Interviewer: The target is a DUF2147 domain-containing protein: MIDCWTTTFAALGVAVMLVPMPAMSAEWTRDTRSGGQITRSVTKDGNIYSGQTTRVGPNGATYTSNSACRDGVVDRCGRSYSATGPDGRTYSGNTSTARGPHRVRSVGVHNGPGGKVGVVRRHWR

The starting binder is: MSKLIEELLEEAGNEGSKEKVDKILKKIEEKDGLSLEDVISIFEDYISVFSSFFDPEEDDPEDPEVALYIDLLKAVKMLKKYYGLPN

Computed backbone of the complex, before any changes:
Amino acid sequence: MIDCWTTTFAALGVAVMLVPMPAMSAEWTRDTRSGGQITRSVTKDGNIYSGQTTRVGPNGATYTSNSACRDGVVDRCGRSYSATGPDGRTYSGNTSTARGPHRVRSVGVHNGPGGKVGVVRRHWR
Amino acid sequence: MSKLIEELLEEAGNEGSKEKVDKILKKIEEKDGLSLEDVISIFEDYISVFSSFFDPEEDDPEDPEVALYIDLLKAVKMLKKYYGLPN
Repeated sequence: MIDCWTTTFAALGVAVMLVPMPAMSAEWTRDTRSGGQITRSVTKDGNIYSGQTTRVGPNGATYTSNSACRDGVVDRCGRSYSATGPDGRTYSGNTSTARGPHRVRSVGVHNGPGGKVGVVRRHWR
Repeated sequence: MSKLIEELLEEAGNEGSKEKVDKILKKIEEKDGLSLEDVISIFEDYISVFSSFFDPEEDDPEDPEVALYIDLLKAVKMLKKYYGLPN
């Protein structure tokens, strides 16, 4: 069994392979220490893999993110999120990431009521 | 948001010196009109919402929002230490 949590696309059998190849997908949920919950789904279609994450925090806080990565010697990913705090304040952001064999670099912008925050990250792996 | 906020977060991540932080904060006030209290308030605003979702001990530090949360925690801690503010 592949570590996919849910999904029987209509297209799992060999006969179904005559339609577009089914994306592999998995979904999982866990409780967080803060008293919330995270649900994540991942879909891979060829060399593109995509993810959606939903987090529910205490007192009505919510978070959703979407990402897509192109698999390669350097993986290139785009990611966006939006979040609403318990008091109704909203936050969002976009991050681009390049994951090479030895270095990860990302550039992001985050938005909130107090202003924007820009981030550049680099680290060796 | 100014490039200076980005520089401040990088300095916190690199265990920077108070002398470098002083220079960055002076520039922030000159260019953006933000005091030390304003900067801490902005950072604590993000920390407050992110604390509803993220835990540095459980979540992947390569996730960009988790990384920002960790950086903000370090930055506020550094600023409060350097300028004698209560935790």

All structures and binding outcomes here are computational estimates, and none has been measured.

What is your verdict on changing the binder's glutamate 6 to histidine and phenylalanine 54 to aspartate: a help, a hindrance, or neither?

Designer: A large hindrance to predicted binding. In helix 1, His6 keeps a backbone hydrogen bond to the target's Val120 but leaves its Gly118 and Val119. In the loop, Asp54 touches target Thr32, giving up the ring's packing against target Arg55 and Tyr63. Either loss could matter, and the start remains the current lead.

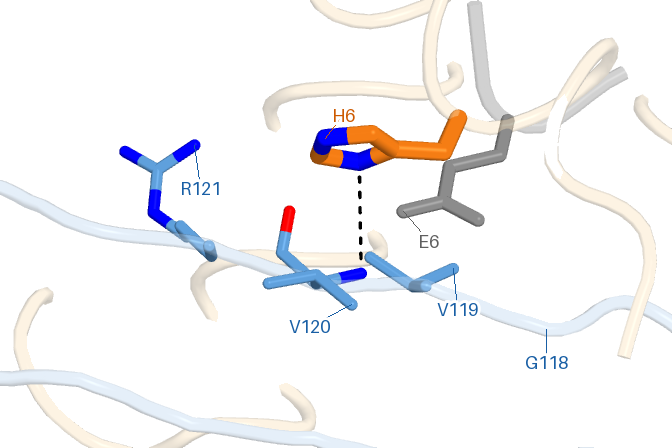
Glutamate 6 to histidine, with the old side chain gray, the new one orange, and target Gly118, Val119, Val120 and Arg121 blue. Each close-up shows one of several predicted models, with close polar atoms joined by dashes; the text goes by what most predictions agree on, which may be fewer bonds.

Interviewer: Claim: changing isoleucine 5 to leucine makes a better binder. Agree or disagree?

Designer: Disagree; it is predicted to be about equal. Ile5 in helix 1 rests against the target's Val117, while leucine only grazes that residue and Lys116. The lighter contact appears to cost little, and isoleucine stays.

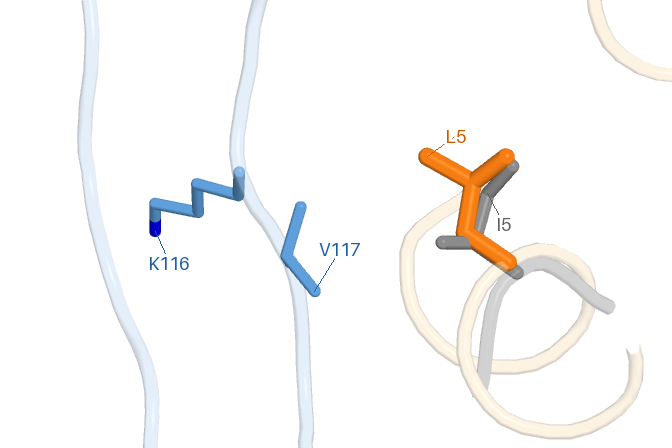
Isoleucine 5 to leucine, beside target Lys116 and Val117.

Interviewer: Will the target be bound less tightly after changing phenylalanine 50 to arginine and aspartate 59 to glutamate?

Designer: Yes, far less tightly, by prediction. Position 50 in helix 3 trades aromatic packing on target Tyr81 for contact with target Tyr63. In the loop, Glu59 keeps the salt bridge to target Arg55 but loses the one to Arg30. I cannot divide the blame, and neither substitution is kept.

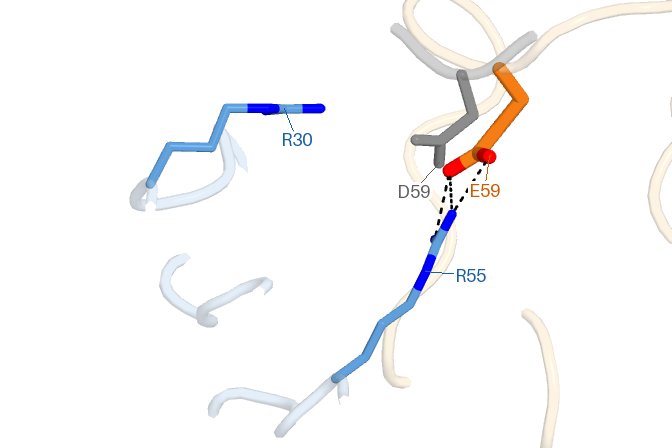
Aspartate 59 to glutamate, with target Arg30 and Arg55.

Interviewer: Aspartate 45 to leucine with tyrosine 46 to lysine: a help, a hindrance, or neither?

Designer: A large hindrance, computationally. In helix 3, Asp45 pairs with the target's Arg89, while Tyr46 lies against its Tyr91, His110, Asn111 and Val117 and hydrogen-bonds to its backbone. The variant cannot be placed reliably on the target, so its contacts are unknown. The current lead stands.

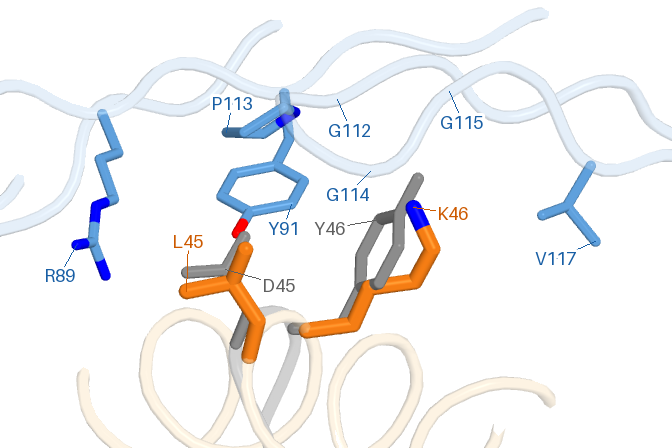
Tyrosine 46 to lysine and aspartate 45 to leucine, with target residues including Arg89, Tyr91 and Val117.

Interviewer: Claim: the isoleucine 42 to leucine variant beats the current lead. Agree or disagree?

Designer: Agree, it is predicted to bind better, and it becomes the current lead. From helix 3, isoleucine reaches only the target's Gly114, whereas leucine also meets its Gly115 and Val117. Leucine branches farther from the backbone, which probably fits it better to this glycine-rich surface.

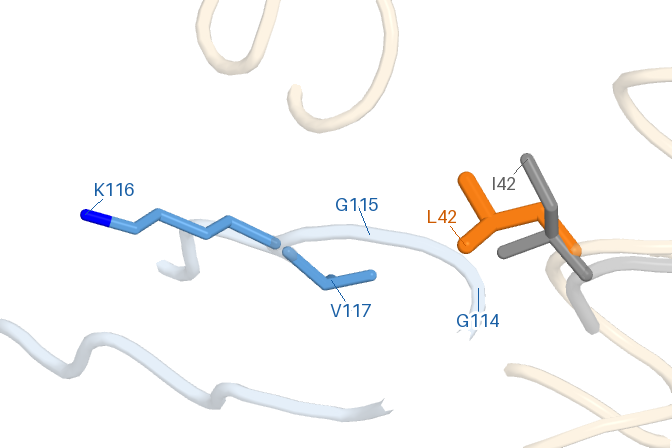
Isoleucine 42 to leucine, beside target Gly114 through Val117.

Interviewer: Will binding be weaker after changing glutamate 6 to alanine?

Designer: No, it is expected to be tighter, so Ala6 joins Leu42 in the current lead. Alanine still sits against the target's Gly118 and Val119, though no longer its Val120. The contacts do not readily explain the gain; perhaps a methyl group suits this nonpolar stretch better than a charge.

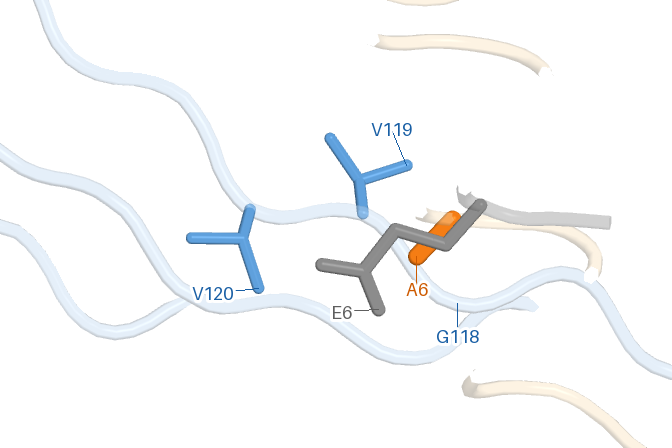
Glutamate 6 to alanine, with target Gly118, Val119 and Val120.

Interviewer: What is your verdict on tyrosine 46 to histidine with glutamate 65 to alanine?

Designer: A large predicted hindrance, so neither is kept. His46 touches only target Tyr91, losing tyrosine's hydrogen bonds to the target backbone at His110, Asn111, Gly112 and Gly115. In helix 4, Ala65 cannot form glutamate's salt bridge to target Arg79 or its hydrogen bond to target Tyr63. The binder also shifts position.

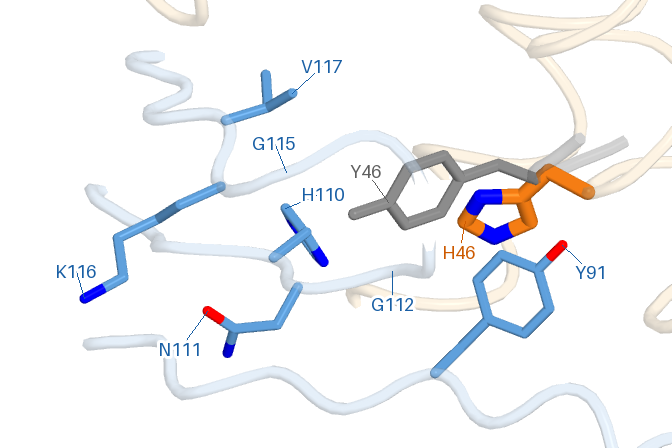
Tyrosine 46 to histidine, with target residues including Tyr91, His110 and Asn111.

Interviewer: Claim: leucine 42 to aspartate with proline 64 to leucine improves binding. Do you agree?

Designer: I disagree; modelled binding is far worse, and the current lead stays. Asp42 has no lasting contact where leucine covered the target's Gly114, Gly115 and Val117. In helix 4, Leu64 keeps target Thr95 but exchanges target Arg79 for Ser106. A carboxylate probably suits position 42 poorly, though either substitution could contribute.

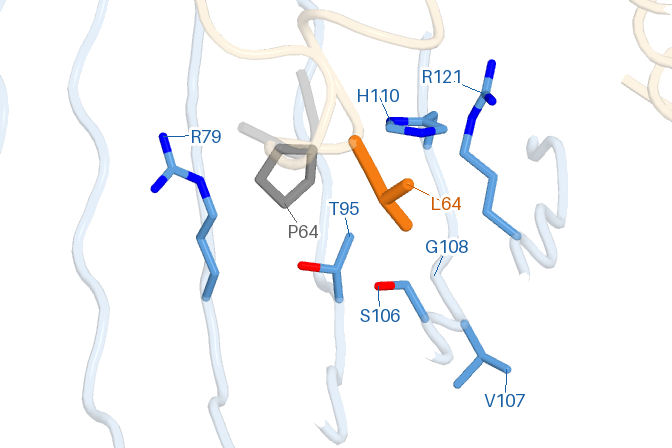
Proline 64 to leucine, with target residues including Arg79, Thr95 and Ser106.

Interviewer: Will the target be held less tightly after changing leucine 42 to lysine?

Designer: Yes, less tightly in the prediction. Lysine hydrogen-bonds to the backbone of target Gly114 but gives up leucine's packing. That polar contact apparently cannot replace the nonpolar fit, so leucine remains.

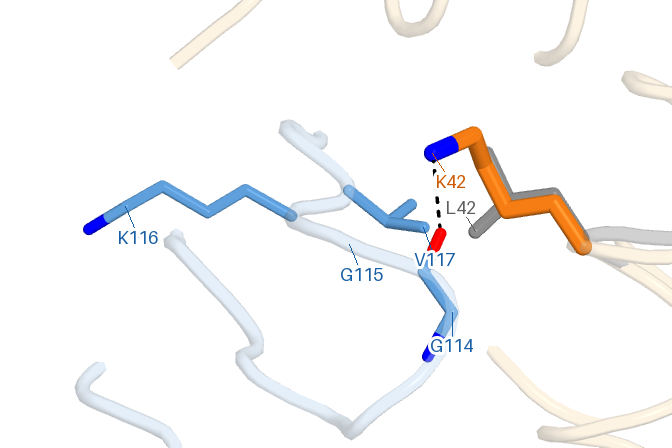
Leucine 42 to lysine, beside target Gly114 through Val117.

Interviewer: Is serine 52 to valine a help, a hindrance, or neither?

Designer: Neither, really, as computed. Ser52 in helix 3 only brushes the target. Valine settles against the target's Pro58 and Pro86, while binder Phe53 loses contact with target Ala83. Those changes may offset each other, and valine is not adopted.

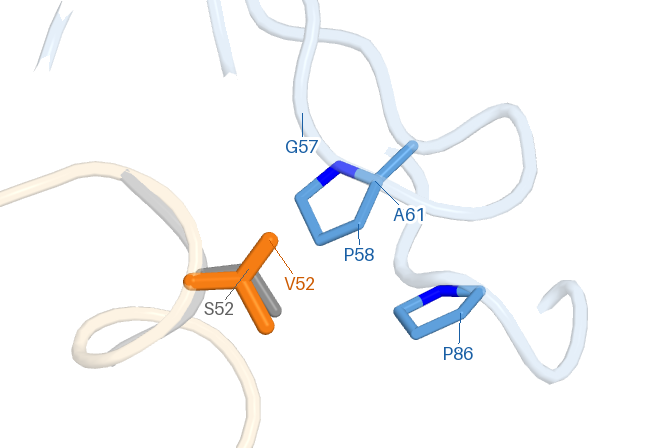
Serine 52 to valine, with target Gly57, Pro58, Ala61 and Pro86.

Interviewer: Claim: tyrosine 46 to threonine with aspartate 59 to asparagine makes a better binder. Agree or disagree?

Designer: Disagree; it is predicted to bind far worse. The short Thr46 reaches target Tyr91 but makes none of tyrosine's backbone hydrogen bonds. Uncharged Asn59 loses the salt bridges to target Arg30 and Arg55. Both are plausible causes, and both are left behind.

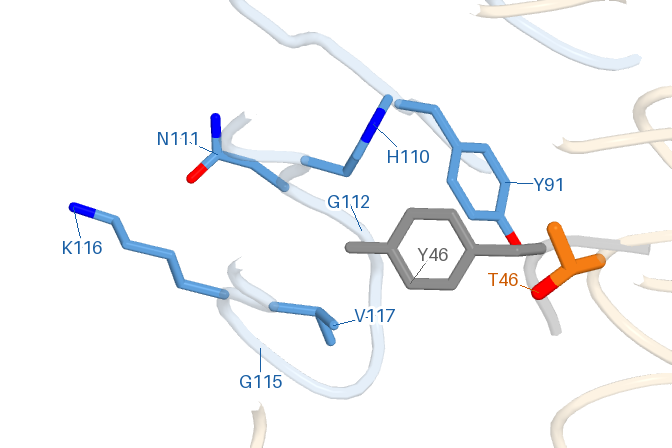
Tyrosine 46 to threonine, with target residues including Tyr91, His110 and Val117.

Interviewer: Will binding be looser after changing serine 52 to asparagine?

Designer: No, it is expected to be about equally tight. Asparagine rests against the target's Ala61 and Pro86, which serine only skims, but the closer contact brings no clear benefit. The current lead is unchanged.

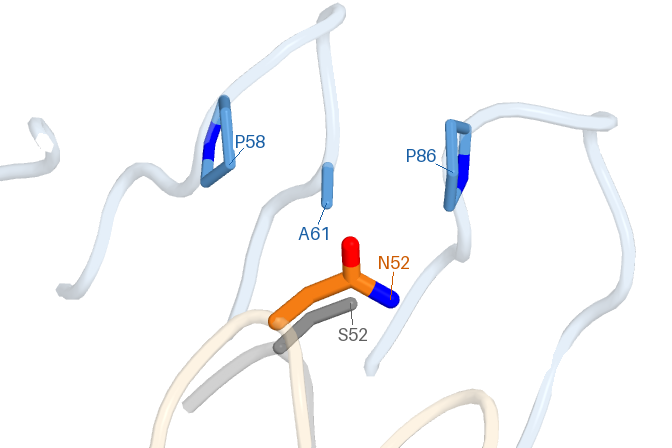
Serine 52 to asparagine, with target Pro58, Ala61 and Pro86.

Interviewer: Does glutamate 65 to aspartate help, hinder, or neither?

Designer: Neither, by prediction. The shorter acid preserves the salt bridge to target Arg79 and the hydrogen bond to target Tyr63, which probably explains the tolerance. Glutamate stays.

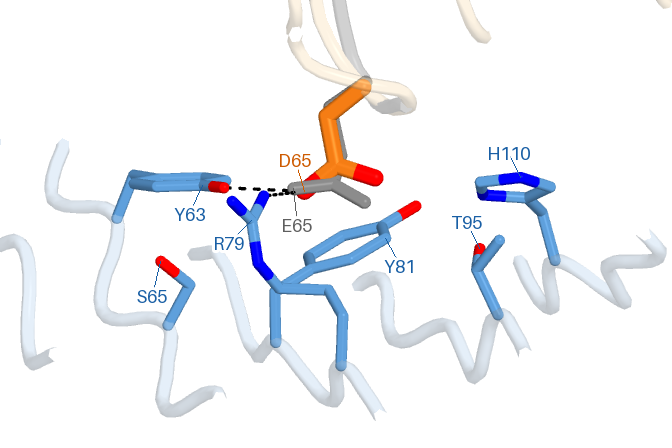
Glutamate 65 to aspartate, with target residues including Tyr63, Arg79 and Tyr81.

Interviewer: Claim: the aspartate 59 to tyrosine variant outdoes the current lead. Agree or disagree?

Designer: Disagree; computed binding is worse, so aspartate stays. Tyrosine forfeits the salt bridges to the target's Arg30 and Arg55 and finds no stable partner. Nearby, binder Asp55 loses its pairing with target Arg33. Made alone, this substitution suggests that negative charge matters at position 59.

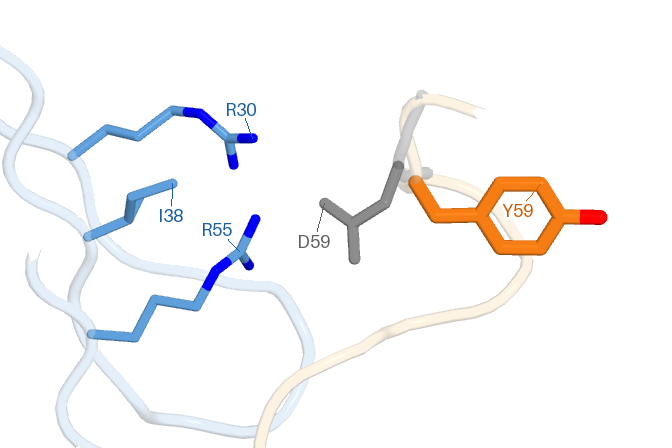
Aspartate 59 to tyrosine, with target Arg30, Ile38 and Arg55.

Interviewer: Will the target be bound less tightly with leucine 42 to isoleucine and glutamate 62 to aspartate?

Designer: Yes, less tightly as modelled, and neither is kept. Ile42 again reaches only target Gly114. In the loop, Asp62 loses glutamate's salt bridge to target Arg99 and its contact with target His123. The earlier comparison at position 42 suggests that isoleucine accounts for at least part of the decline.

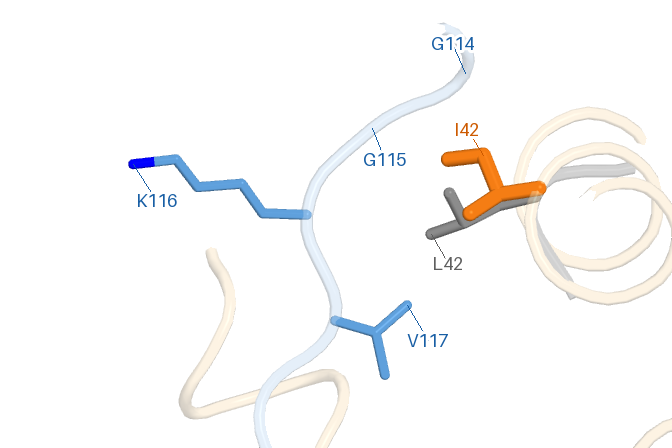
Leucine 42 to isoleucine, beside target Gly114 through Val117.

Interviewer: What is your verdict on phenylalanine 50 to tyrosine with glutamate 58 to arginine?

Designer: A predicted hindrance, so the current lead holds. Tyr50 replaces packing on target Tyr81 with a hydrogen bond. In the loop, Arg58 removes salt bridges to the target's Arg30 and Arg33 and puts positive charge beside the latter. Repulsion is a reasonable suspect, though it is not isolated here.

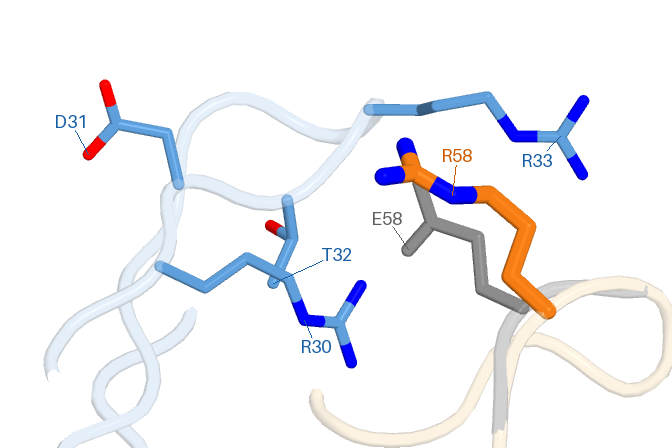
Glutamate 58 to arginine, with target Arg30 through Arg33.

Interviewer: Claim: glycine 13 to arginine with serine 52 to asparagine improves binding. Agree or disagree?

Designer: Agree, it is predicted to bind better, and both enter the current lead. Gly13 in helix 1 makes no lasting contact, whereas arginine hydrogen-bonds to the backbone of target Val120 and lies against target Arg121, despite their like charges. Asn52 again meets target Ala61 and Pro86. Since asparagine alone makes little difference, Arg13 probably supplies the gain.

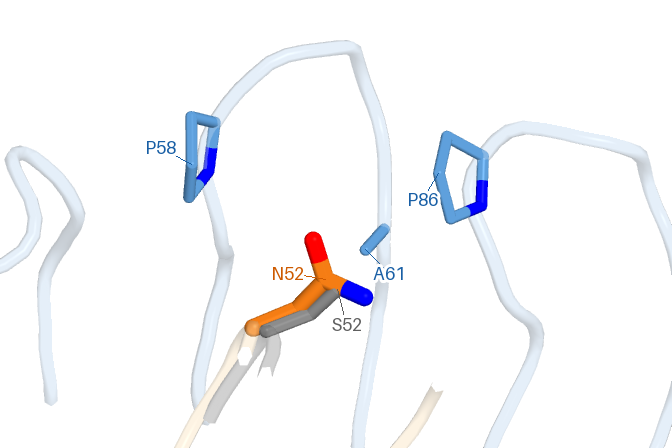
Serine 52 to asparagine, beside target Pro58, Ala61 and Pro86.

Interviewer: Will binding weaken after changing aspartate 45 to serine?

Designer: No, it is expected to stay about the same. Serine loses the salt bridge to target Arg89 but still hydrogen-bonds to target Tyr91, so that bridge appears dispensable. The current lead keeps aspartate.

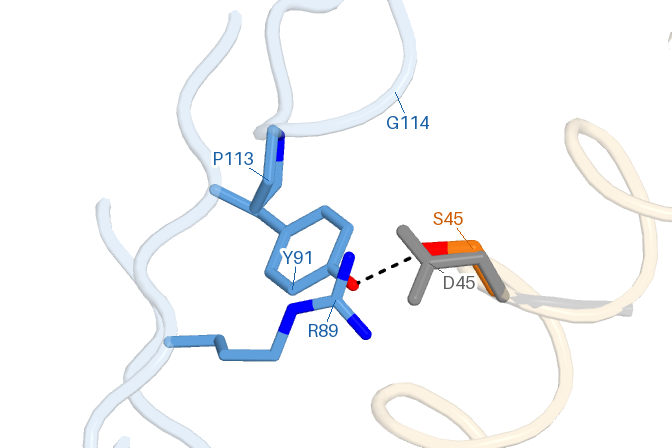
Aspartate 45 to serine, with target Arg89, Tyr91, Pro113 and Gly114.

Interviewer: Arginine 13 to aspartate with phenylalanine 54 to aspartate: a help, a hindrance, or neither?

Designer: A hindrance in the prediction, and neither is adopted. Asp13 loses arginine's hold on the target's Val120 and Arg121. Asp54 hydrogen-bonds to target Ser34 instead of packing against target Arg55 and Tyr63, and the binder sits differently. Adding acids is apparently not enough, even on an arginine-rich target.

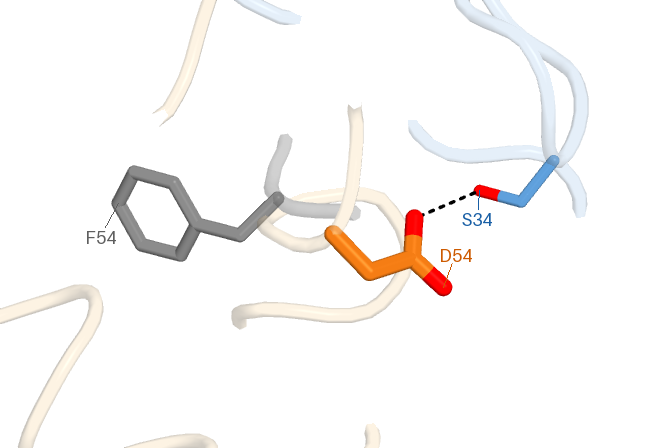
Phenylalanine 54 to aspartate near target Ser34, with the old binder laid onto the new pose.

Interviewer: Which design comes out best overall?

Designer: The one carrying glutamate 6 to alanine, glycine 13 to arginine, isoleucine 42 to leucine and serine 52 to asparagine. It is predicted to bind far better than the start, with a confidently modelled interface.

Its sequence is: MSKLIAELLEEARNEGSKEKVDKILKKIEEKDGLSLEDVISLFEDYISVFSNFFDPEEDDPEDPEVALYIDLLKAVKMLKKYYGLPN

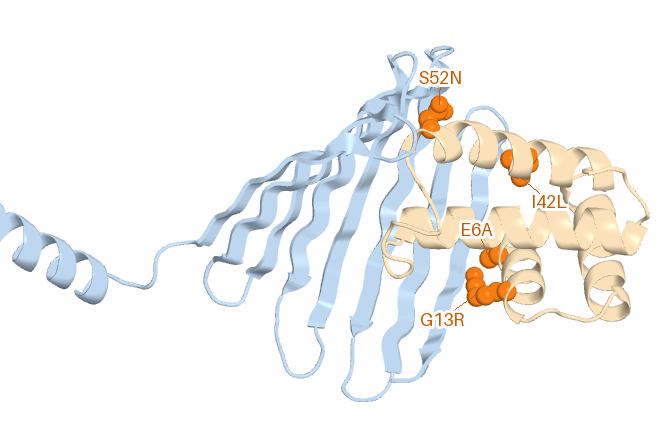
The final complex, with the target pale blue, the binder pale orange, and side chains that differ from the start as orange spheres.

Interviewer: What does this target want from a binder?

Designer: The predictions favor aromatic and nonpolar packing alongside well-placed acids. On the binder, Tyr46 combines ring contacts with hydrogen bonds to the target backbone, while Phe50, Phe53 and Phe54 cover the surface around target Tyr81, Tyr63 and Arg55. Every variant replacing binder Tyr46, Phe50 or Phe54 fares worse, although each carries a second substitution. Leucine is favored at binder position 42, alanine at 6, and probably arginine at 13, where it reaches the target's backbone.

Acids at binder positions 58, 59, 62 and 65 pair with target arginines, with the clearest evidence for Asp59. Position 65 accepts either acid, and positions 5, 45 and 52 tolerate the substitutions made there alone. The predictions argue against charge at 42, against trading the aromatic rings for small or charged side chains, and against removing the loop's negative charge where it faces the target's Arg30, Arg33 and Arg55.